Mutating an antibody Fv against yeast FK506-binding protein 1

The target is FK506-binding protein 1 from Saccharomyces cerevisiae: SEVIEGNVKIDRISPGDGATFPKTGDLVTIHYTGTLENGQKFDSSVDRGSPFQCNIGVGQVIKGWDVGIPKLSVGEKARLTIPGPYAYGPRGFPGLIPPNSTLVFDVELLKVN

The starting Fv, numbered sequentially along each chain, is: VH: QVQLQESGPGLVKPSETLSLTCTVSGFLFTNYQPHWVRQAPGKGLEWLGVIDSEEDTEYNTPFTSRLTISVDTSKNQFSLKLSSVTAADTAVYYCARETPLESEHWGQGTLVTVSS VL: EIVLTQSPDFQSVTPKEKVTITCRASQSLLFFFHWYQQKPDQSPKLLIKHADMRSSGIPSRFSGSGSGTDFTLTINSLEAEDAATYYCQQSYGTFQTFGQGTKLEIK

A model of the two together, with the target as the first chain:
Amino acid sequence: SEVIEGNVKIDRISPGDGATFPKTGDLVTIHYTGTLENGQKFDSSVDRGSPFQCNIGVGQVIKGWDVGIPKLSVGEKARLTIPGPYAYGPRGFPGLIPPNSTLVFDVELLKVN
Amino acid sequence: QVQLQESGPGLVKPSETLSLTCTVSGFLFTNYQPHWVRQAPGKGLEWLGVIDSEEDTEYNTPFTSRLTISVDTSKNQFSLKLSSVTAADTAVYYCARETPLESEHWGQGTLVTVSS
Amino acid sequence: EIVLTQSPDFQSVTPKEKVTITCRASQSLLFFFHWYQQKPDQSPKLLIKHADMRSSGIPSRFSGSGSGTDFTLTINSLEAEDAATYYCQQSYGTFQTFGQGTKLEIK
């Protein structure tokens, strides 16, 4: 496992191209499934049947993604384990994510720009 | 792309109820947390309240007796009702929403004037 | 309730100067702190997310710093279009709050 800023943990599952890494502001296309540590799912682009897109490194998503996704190359599958301070912290996401929850995202980086 | 648009009457008489709807463009396949913010002319931003995925609400203290925020997920809409309005409630009203991954998206805002 | 206090309330500034705006929180916010810019007759625009992360399309002359209770927005080499009101915001609690605003005007 690799540990980066904020104690975000990256477990690499399937390699990408090893060459194309997102830069700050790049448009990324990602399939993801988000769960609590106990395995309870709270969100999934796979369930929706369409990939998610955002500009990375610019605060459009939780901080754990903004620091973690740029470490992946195109085609890579990884698990991001994101402690509360880099997710929703003491607030949580009421009704769905308890306060101070660590979030687990299985992600596949499909495309950069 | 997700877009939020406020709609409702631009003019409301004093003592009546201000009623606004926020329509979210797209399909709601994920949970979201809607909230409302307003800004009186020449004044700062004022957070009004939020409703969660279990439909529990939290309102800013001055509004607890007058404010109702509700959601209609079948229509991709959420709403604000503010009762017993006065001229002090004249403001641009913004809706916003957050998801378990995405930061807040704001609507464009709509001016509501309280005047006889 | 988390109170955000900005300083200064108003500042008259000269182009190309470095400008610093501060926001102090009544309790620690970690990184759940953001800056918005609002130009006259426009809606607020997200400028800095999570204390130091520039939002998409924001010029590099804008930077944010701080954590905990003391946060700073810096504009290096101010430009005329930066005349605006700046608001800090916290998202640490369910009750979100904004600072009172800091208005920057060009001398």

All structures and binding effects here are computer predictions, not measurements.

Trial 1 mutates heavy-chain proline 100 to valine and light-chain serine 91 to glutamate. The result is expected to be a weaker binder than the starting design, which remains the incumbent, or best so far. Val100 keeps proline's contacts with target Phe42, Phe93 and Leu96, and Glu91 only grazes target Arg91 despite its complementary charge. Heavy-chain Thr30 loses its hydrogen bond to target Asp43, but polar contacts form elsewhere, so the cause is unclear.

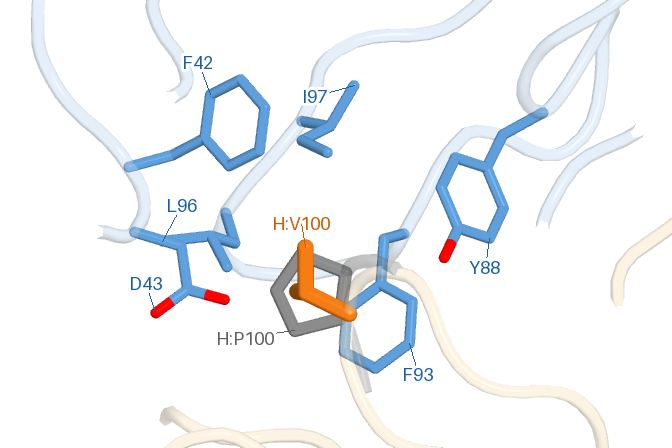
Heavy-chain proline 100 (gray) to valine (orange), with target residues including Phe42, Phe93 and Leu96 in blue. Dashes in these pictures mark polar contacts in a single prediction; some don't hold up in repeat predictions, and the text doesn't count them.

Trial 2 changes heavy-chain asparagine 31 to leucine and light-chain glycine 93 to serine. Predicted binding is about the same. Leu31 gives up the contact with target Leu96, and Ser93, like glycine, hardly reaches target Arg91. Heavy-chain Tyr32 takes over from Thr30 in hydrogen bonding to target Asp43, which may compensate.

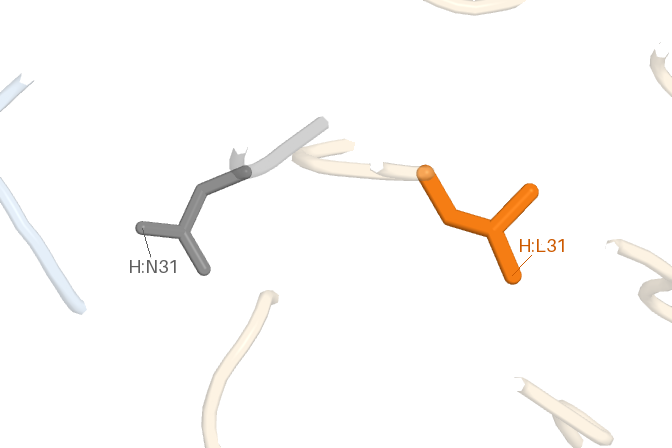
Heavy-chain asparagine 31 to leucine, with the old binder overlaid on the new pose and no target residue near enough to draw.

Trial 3 takes light-chain histidine 50 to phenylalanine and serine 56 to tyrosine. This variant is expected to bind about as well as the incumbent. Phe50 adds target Gly59 and Ile62 to the existing Lys63 contact, and Tyr56 reaches target Asn55 as well as Val58. Losing the bond from heavy-chain Thr30 to target Asp43 may offset the extra packing.

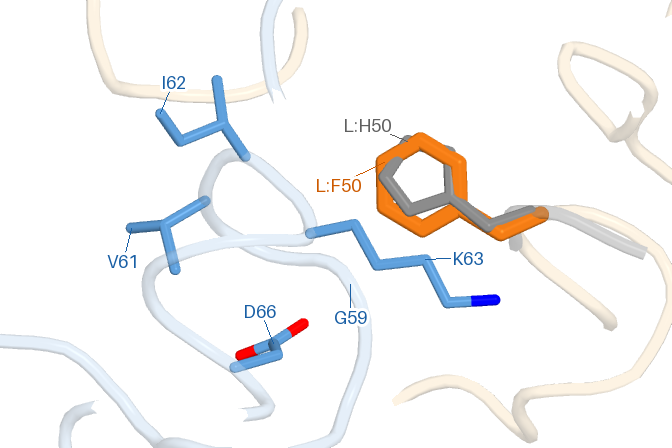
Light-chain histidine 50 to phenylalanine, beside target Gly59, Ile62 and Lys63.

In trial 4, the mutations are light-chain arginine 54 to leucine and glycine 93 to serine. A stronger binder is expected, and this design becomes the incumbent. Before and after, position 54 only brushes target Gly57 and Val58, as position 93 does target Arg91. Light-chain Met53 newly meets target Gly59, but the contacts do little to explain the gain.

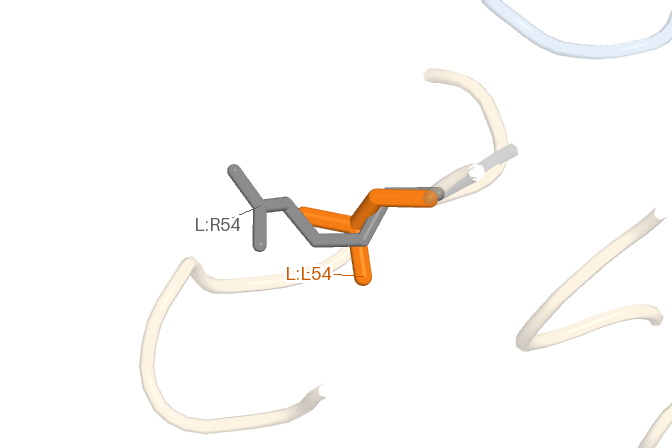
Light-chain arginine 54 to leucine, with no target residue near enough to draw.

Trial 5 combines heavy-chain asparagine 31 to leucine, glutamine 33 to leucine and glutamate 54 to lysine. Expected binding hardly changes, so the incumbent stays. Leu31 again leaves target Leu96, while Leu33 keeps target Phe93 and adds Pro94. Position 54 lies against target Gly95 with either charge, suggesting that charge matters little there.

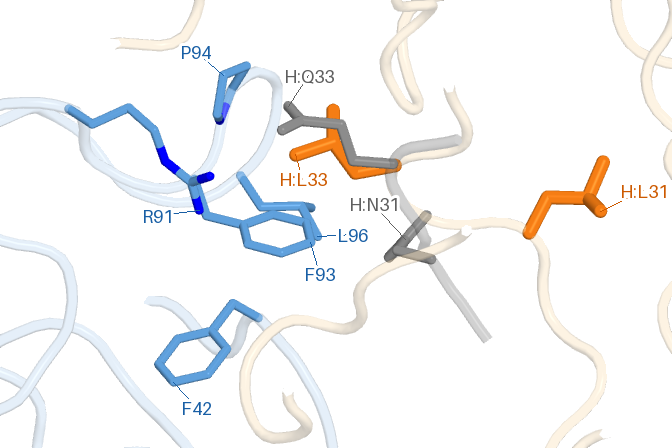
Heavy-chain glutamine 33 and asparagine 31, each to leucine, near target Phe93, Pro94 and Leu96.

Trial 6 pairs heavy-chain proline 100 to histidine with light-chain lysine 49 to threonine. The design is expected to be a much weaker binder. His100 keeps proline's hydrophobic partners and hydrogen bonds to target Asp43 and Tyr88, while Thr49 still meets target Gly59. However, heavy-chain Thr30 and Thr99 lose their own bonds to Asp43 and Tyr88, and heavy-chain Leu101 loses target Phe105. The larger ring may unsettle its neighbors.

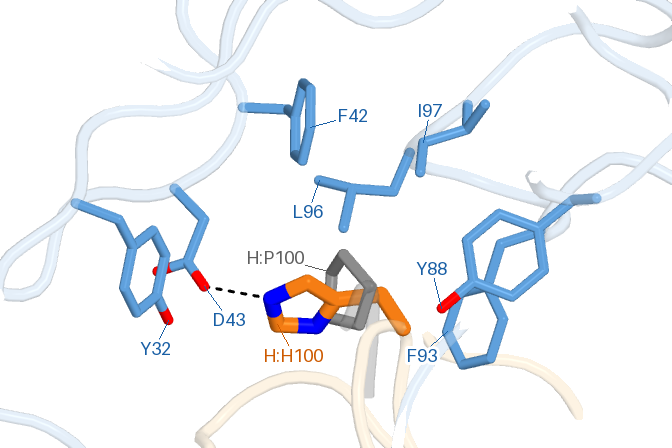
Heavy-chain proline 100 to histidine, among target Phe42, Asp43, Tyr88 and Phe93.

Trial 7 mutates heavy-chain glutamate 54 to lysine, plus light-chain methionine 53 to threonine and serine 93 to aspartate. It is predicted to roughly match the incumbent and is not kept. Thr53 holds target Val58 but drops Gly57, Gly59 and Asp66, so methionine's reach may be dispensable. Lys54 stays on target Gly95, and Asp93 remains at the fringe of target Arg91.

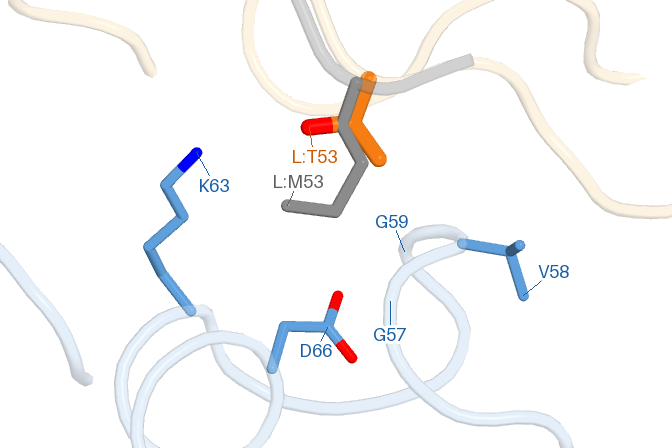
Light-chain methionine 53 to threonine, near target Gly57, Val58, Gly59 and Asp66.

Trial 8 changes heavy-chain leucine 28 to threonine, along with light-chain phenylalanine 31 to isoleucine and serine 55 to alanine. Expected to be a slightly stronger binder, it becomes the incumbent. Thr28 keeps target Arg48 but loses Ser50, Ile31 keeps target Lys63 and Tyr86 but loses Pro85, and Ala55 stays peripheral. Light-chain His50 and Met53 gain target Ile62 and Lys63 respectively, perhaps because smaller side chains let the light chain settle closer.

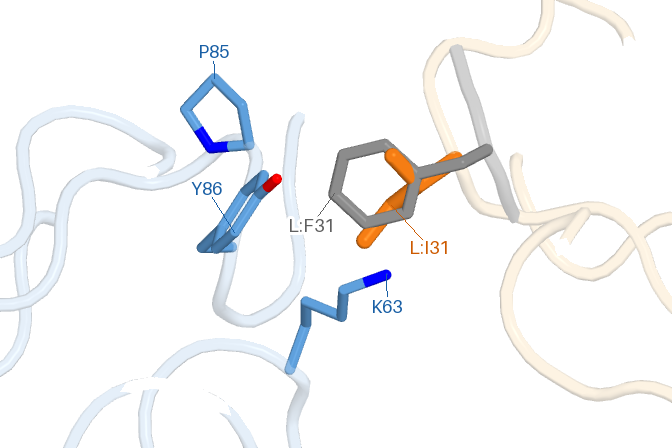
Light-chain phenylalanine 31 to isoleucine, beside target Lys63, Pro85 and Tyr86.

Trial 9 takes heavy-chain serine 53 to phenylalanine and leucine 101 to methionine, with light-chain methionine 53 to threonine. No clear change in binding is expected. Met101 retains most of leucine's hydrophobic pocket, including target Trp65 and Phe105, but loses the backbone hydrogen bonds to target Ile62 and Tyr88. In possible compensation, heavy-chain Phe53 lies against target Phe93, Gly95 and Leu96, and light-chain Thr53 hydrogen bonds to target Lys63.

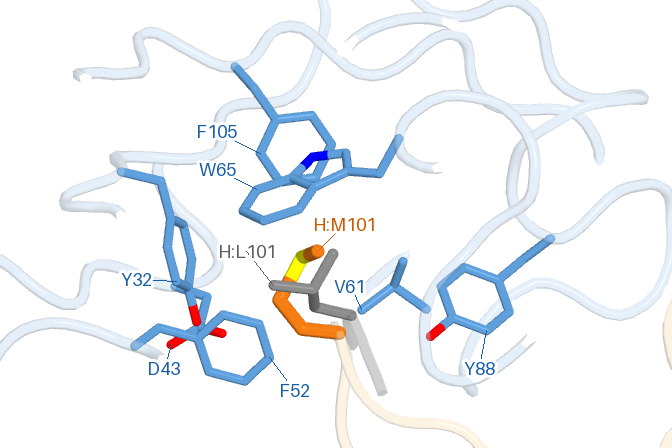
Heavy-chain leucine 101 to methionine, among target Tyr32, Phe52, Val61, Trp65 and Phe105.

Trial 10 brings together heavy-chain asparagine 31 to leucine, proline 100 to valine and glutamate 102 to leucine. The prediction is a weaker binder. The side chains keep their packing partners, but heavy-chain positions 99 and 100 lose backbone hydrogen bonds to target Tyr88, and heavy-chain Leu101 leaves target Val61. Proline's rigidity may help position this loop, CDR-H3.

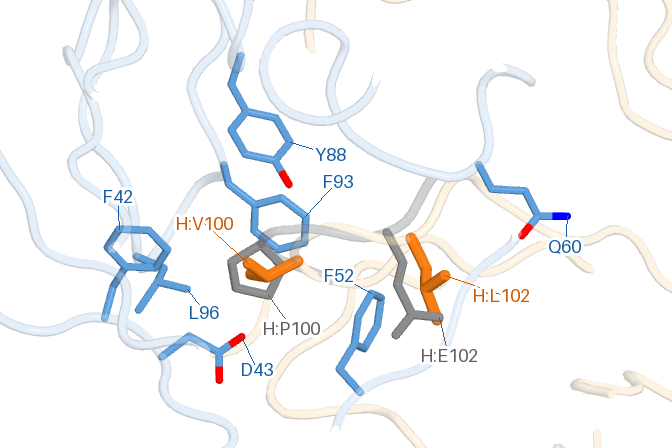
Heavy-chain proline 100 to valine and glutamate 102 to leucine, near target Phe42, Phe52 and Tyr88.

Trial 11 mutates heavy-chain serine 53 to phenylalanine and glutamate 54 to lysine, plus light-chain threonine 94 to valine. Binding is expected to stay roughly level. Lys54 and Val94 preserve the contacts with target Gly95 and Arg91. Phe53 covers target Gly95 and Leu96, which serine scarcely reached, but heavy-chain Asn31 loses that leucine in what may be an even trade.

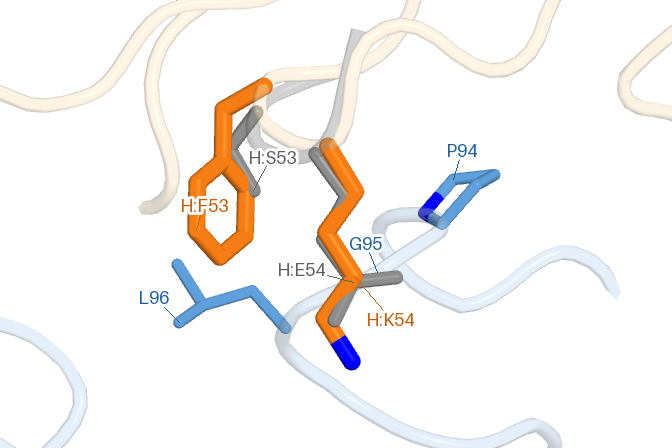
Heavy-chain serine 53 to phenylalanine and glutamate 54 to lysine, beside target Pro94, Gly95 and Leu96.

Trial 12 changes light-chain isoleucine 31 to leucine, tyrosine 92 to glutamate and serine 93 to isoleucine. Together they are expected to give a weaker binder. Leu31 loses target Lys63, Glu92 keeps target Pro90 and adds a backbone hydrogen bond with Arg91, and Ile93 remains marginal. Heavy-chain Thr30 loses its bonds to target Asp43 and Arg48, hinting at a shift across the interface.

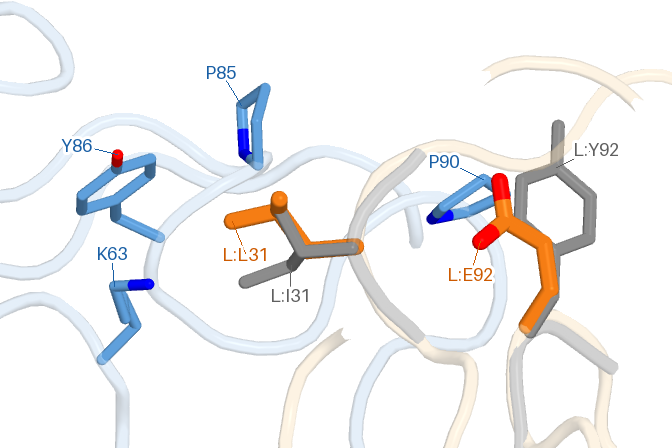
Light-chain isoleucine 31 to leucine and tyrosine 92 to glutamate, near target Lys63, Tyr86 and Pro90.

Trial 13 combines heavy-chain proline 100 to valine and leucine 101 to methionine with light-chain methionine 53 to threonine. Predicted binding is comparable to the incumbent's. Val100 trades target Phe93 for Asp43 and keeps the backbone bond to Tyr88, Met101 loses its backbone bonds and target Val61, and Thr53 bonds to target Lys63. Valine thus appears tolerable in some combinations, though the contacts do not show why these losses cost so little.

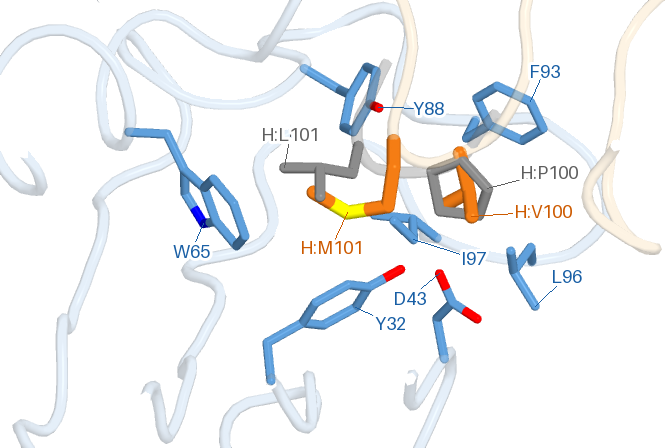
Heavy-chain leucine 101 to methionine and proline 100 to valine, among target Tyr32, Asp43, Trp65 and Tyr88.

Trial 14 takes light-chain lysine 49 to glutamine and tyrosine 92 to isoleucine. An equally good binder, more or less, is expected, and the incumbent stays. Gln49, in the framework, adds a hydrogen bond to the backbone of target Gly59. Ile92 rests on target Pro90 as tyrosine did, suggesting that an aromatic ring is unnecessary there.

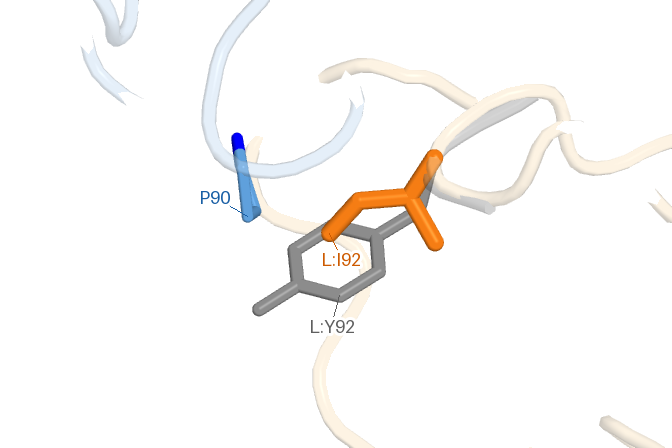
Light-chain tyrosine 92 to isoleucine, beside target Pro90.

Trial 15 mutates heavy-chain asparagine 31 to alanine and proline 100 to tyrosine, plus light-chain phenylalanine 32 to threonine. This is expected to be a far weaker binder. Tyr100 packs more widely than proline and hydrogen bonds to target Tyr32 and Asp43, but Ala31 nearly loses target Leu96. Light-chain Thr32 abandons the target stretch of Pro85, Ala87, Tyr88 and Gly89. Either that lost cover or crowding by Tyr100 could be responsible.

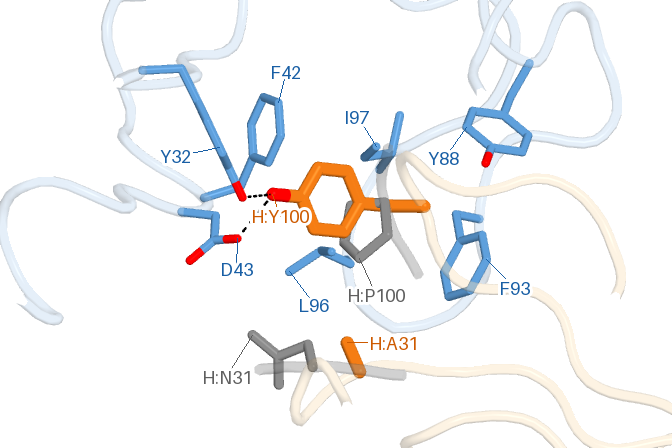
Heavy-chain proline 100 to tyrosine and asparagine 31 to alanine, near target Tyr32, Asp43, Phe93 and Leu96.

Trial 16 changes heavy-chain asparagine 31 to valine and threonine 99 to methionine, with light-chain threonine 94 to aspartate. Expected binding falls sharply. Val31 adds target Phe93 and Asp94 adds target Pro94, but Met99 loses the backbone hydrogen bond to target Tyr88, and heavy-chain Thr30 loses its bonds too. Short, branched threonine may support a CDR-H3 shape that methionine does not.

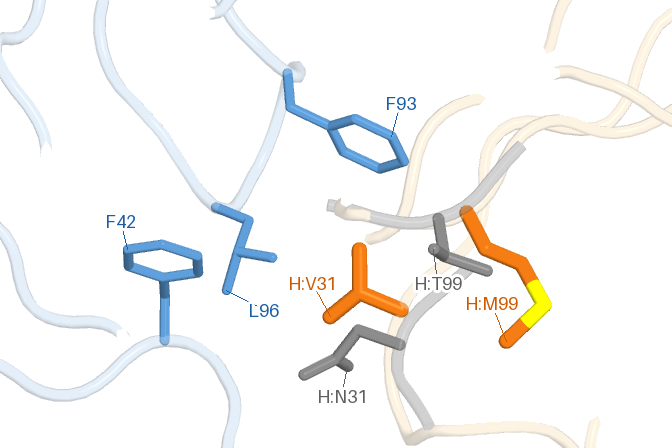
Heavy-chain asparagine 31 to valine and threonine 99 to methionine, near target Phe42, Phe93 and Leu96.

Trial 17 takes light-chain methionine 53 to threonine, serine 91 to aspartate and serine 93 to aspartate. The result is expected to be a slightly stronger binder and becomes the incumbent. Where serine only grazed target Arg91, Asp91 forms a salt bridge and a backbone hydrogen bond, while Asp93 stays peripheral. Thr53 exchanges broad packing for a hydrogen bond to target Lys63. The charge pairing is a plausible source of the gain, although no trial isolates it.

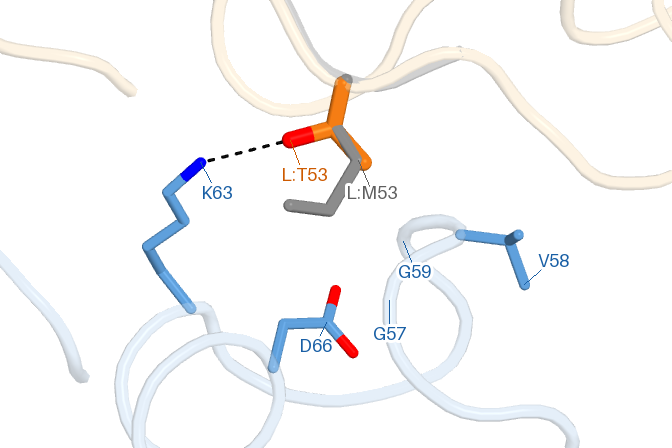
Light-chain methionine 53 to threonine, beside target Val58, Lys63 and Asp66.

Trial 18 mutates heavy-chain tyrosine 32 to phenylalanine, serine 53 to phenylalanine and proline 100 to lysine. A weaker binder is expected. Heavy-chain Phe32 loses a faint contact with target Phe93, and Phe53 again covers target Gly95 and Leu96. Lys100 reaches target Asp43 but brings a charge among hydrophobic residues, which may be costly. Light-chain Asp91 also loses its salt bridge.

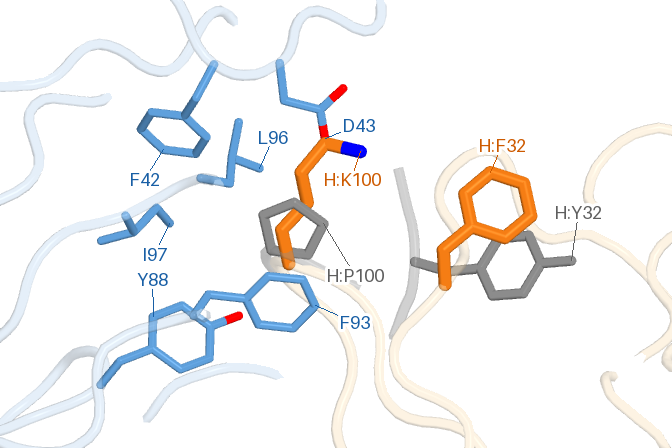
Heavy-chain proline 100 to lysine and tyrosine 32 to phenylalanine, near target Phe42, Asp43, Phe93 and Leu96.

The best design overall comes from trial 17 and accumulates the mutations of trials 4, 8 and 17. It has a confidently predicted interface and is expected to be a much stronger binder than the start.

Its sequence is: VH: QVQLQESGPGLVKPSETLSLTCTVSGFTFTNYQPHWVRQAPGKGLEWLGVIDSEEDTEYNTPFTSRLTISVDTSKNQFSLKLSSVTAADTAVYYCARETPLESEHWGQGTLVTVSS VL: EIVLTQSPDFQSVTPKEKVTITCRASQSLLIFFHWYQQKPDQSPKLLIKHADTLASGIPSRFSGSGSGTDFTLTINSLEAEDAATYYCQQDYDTFQTFGQGTKLEIK

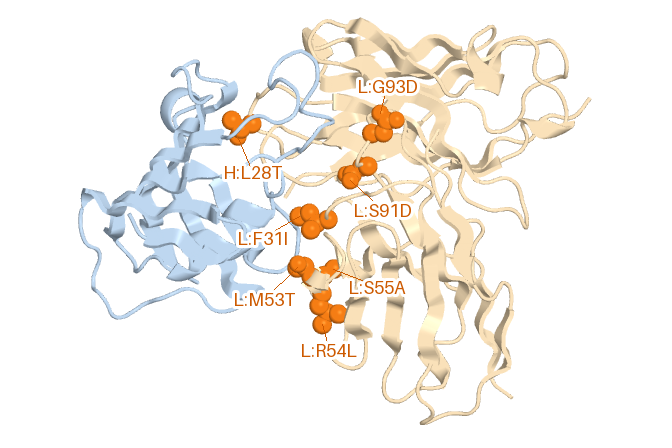
The final complex, with the target pale blue, the binder pale orange and side chains that differ from the start as orange spheres.

The predictions favor a compact hydrophobic CDR-H3 tip in the target's aromatic pocket. Heavy-chain Pro100 sits against target Phe42, Phe93 and Leu96, and heavy-chain Leu101 against target Tyr32, Phe52, Val61, Trp65 and Phe105, where methionine also seems tolerated. Backbone hydrogen bonds from heavy-chain Thr99, Leu101 and Ser103 tie the loop to target Tyr88, Ile62 and Gln60.

Around that core, they favor an aromatic light-chain Phe32 on the target loop from Pro85 to Gly89, and acidic side chains at heavy-chain 98 and light-chain 91 for target Arg91. At the light-chain position, aspartate makes a salt bridge that glutamate does not. Small polar residues suit the rim, with heavy-chain Thr30 bonding to target Asp43 and light-chain Thr53 to target Lys63.

The predictions disfavor designs with a bulky or charged residue at heavy-chain 100, methionine at heavy-chain 99 or threonine at light-chain 32, although each comes with other mutations. Designs with extra aromatic packing at heavy-chain 53 or light-chain 50 and 56 show no predicted gain, so preserving the core's fit appears to matter more than adding contacts.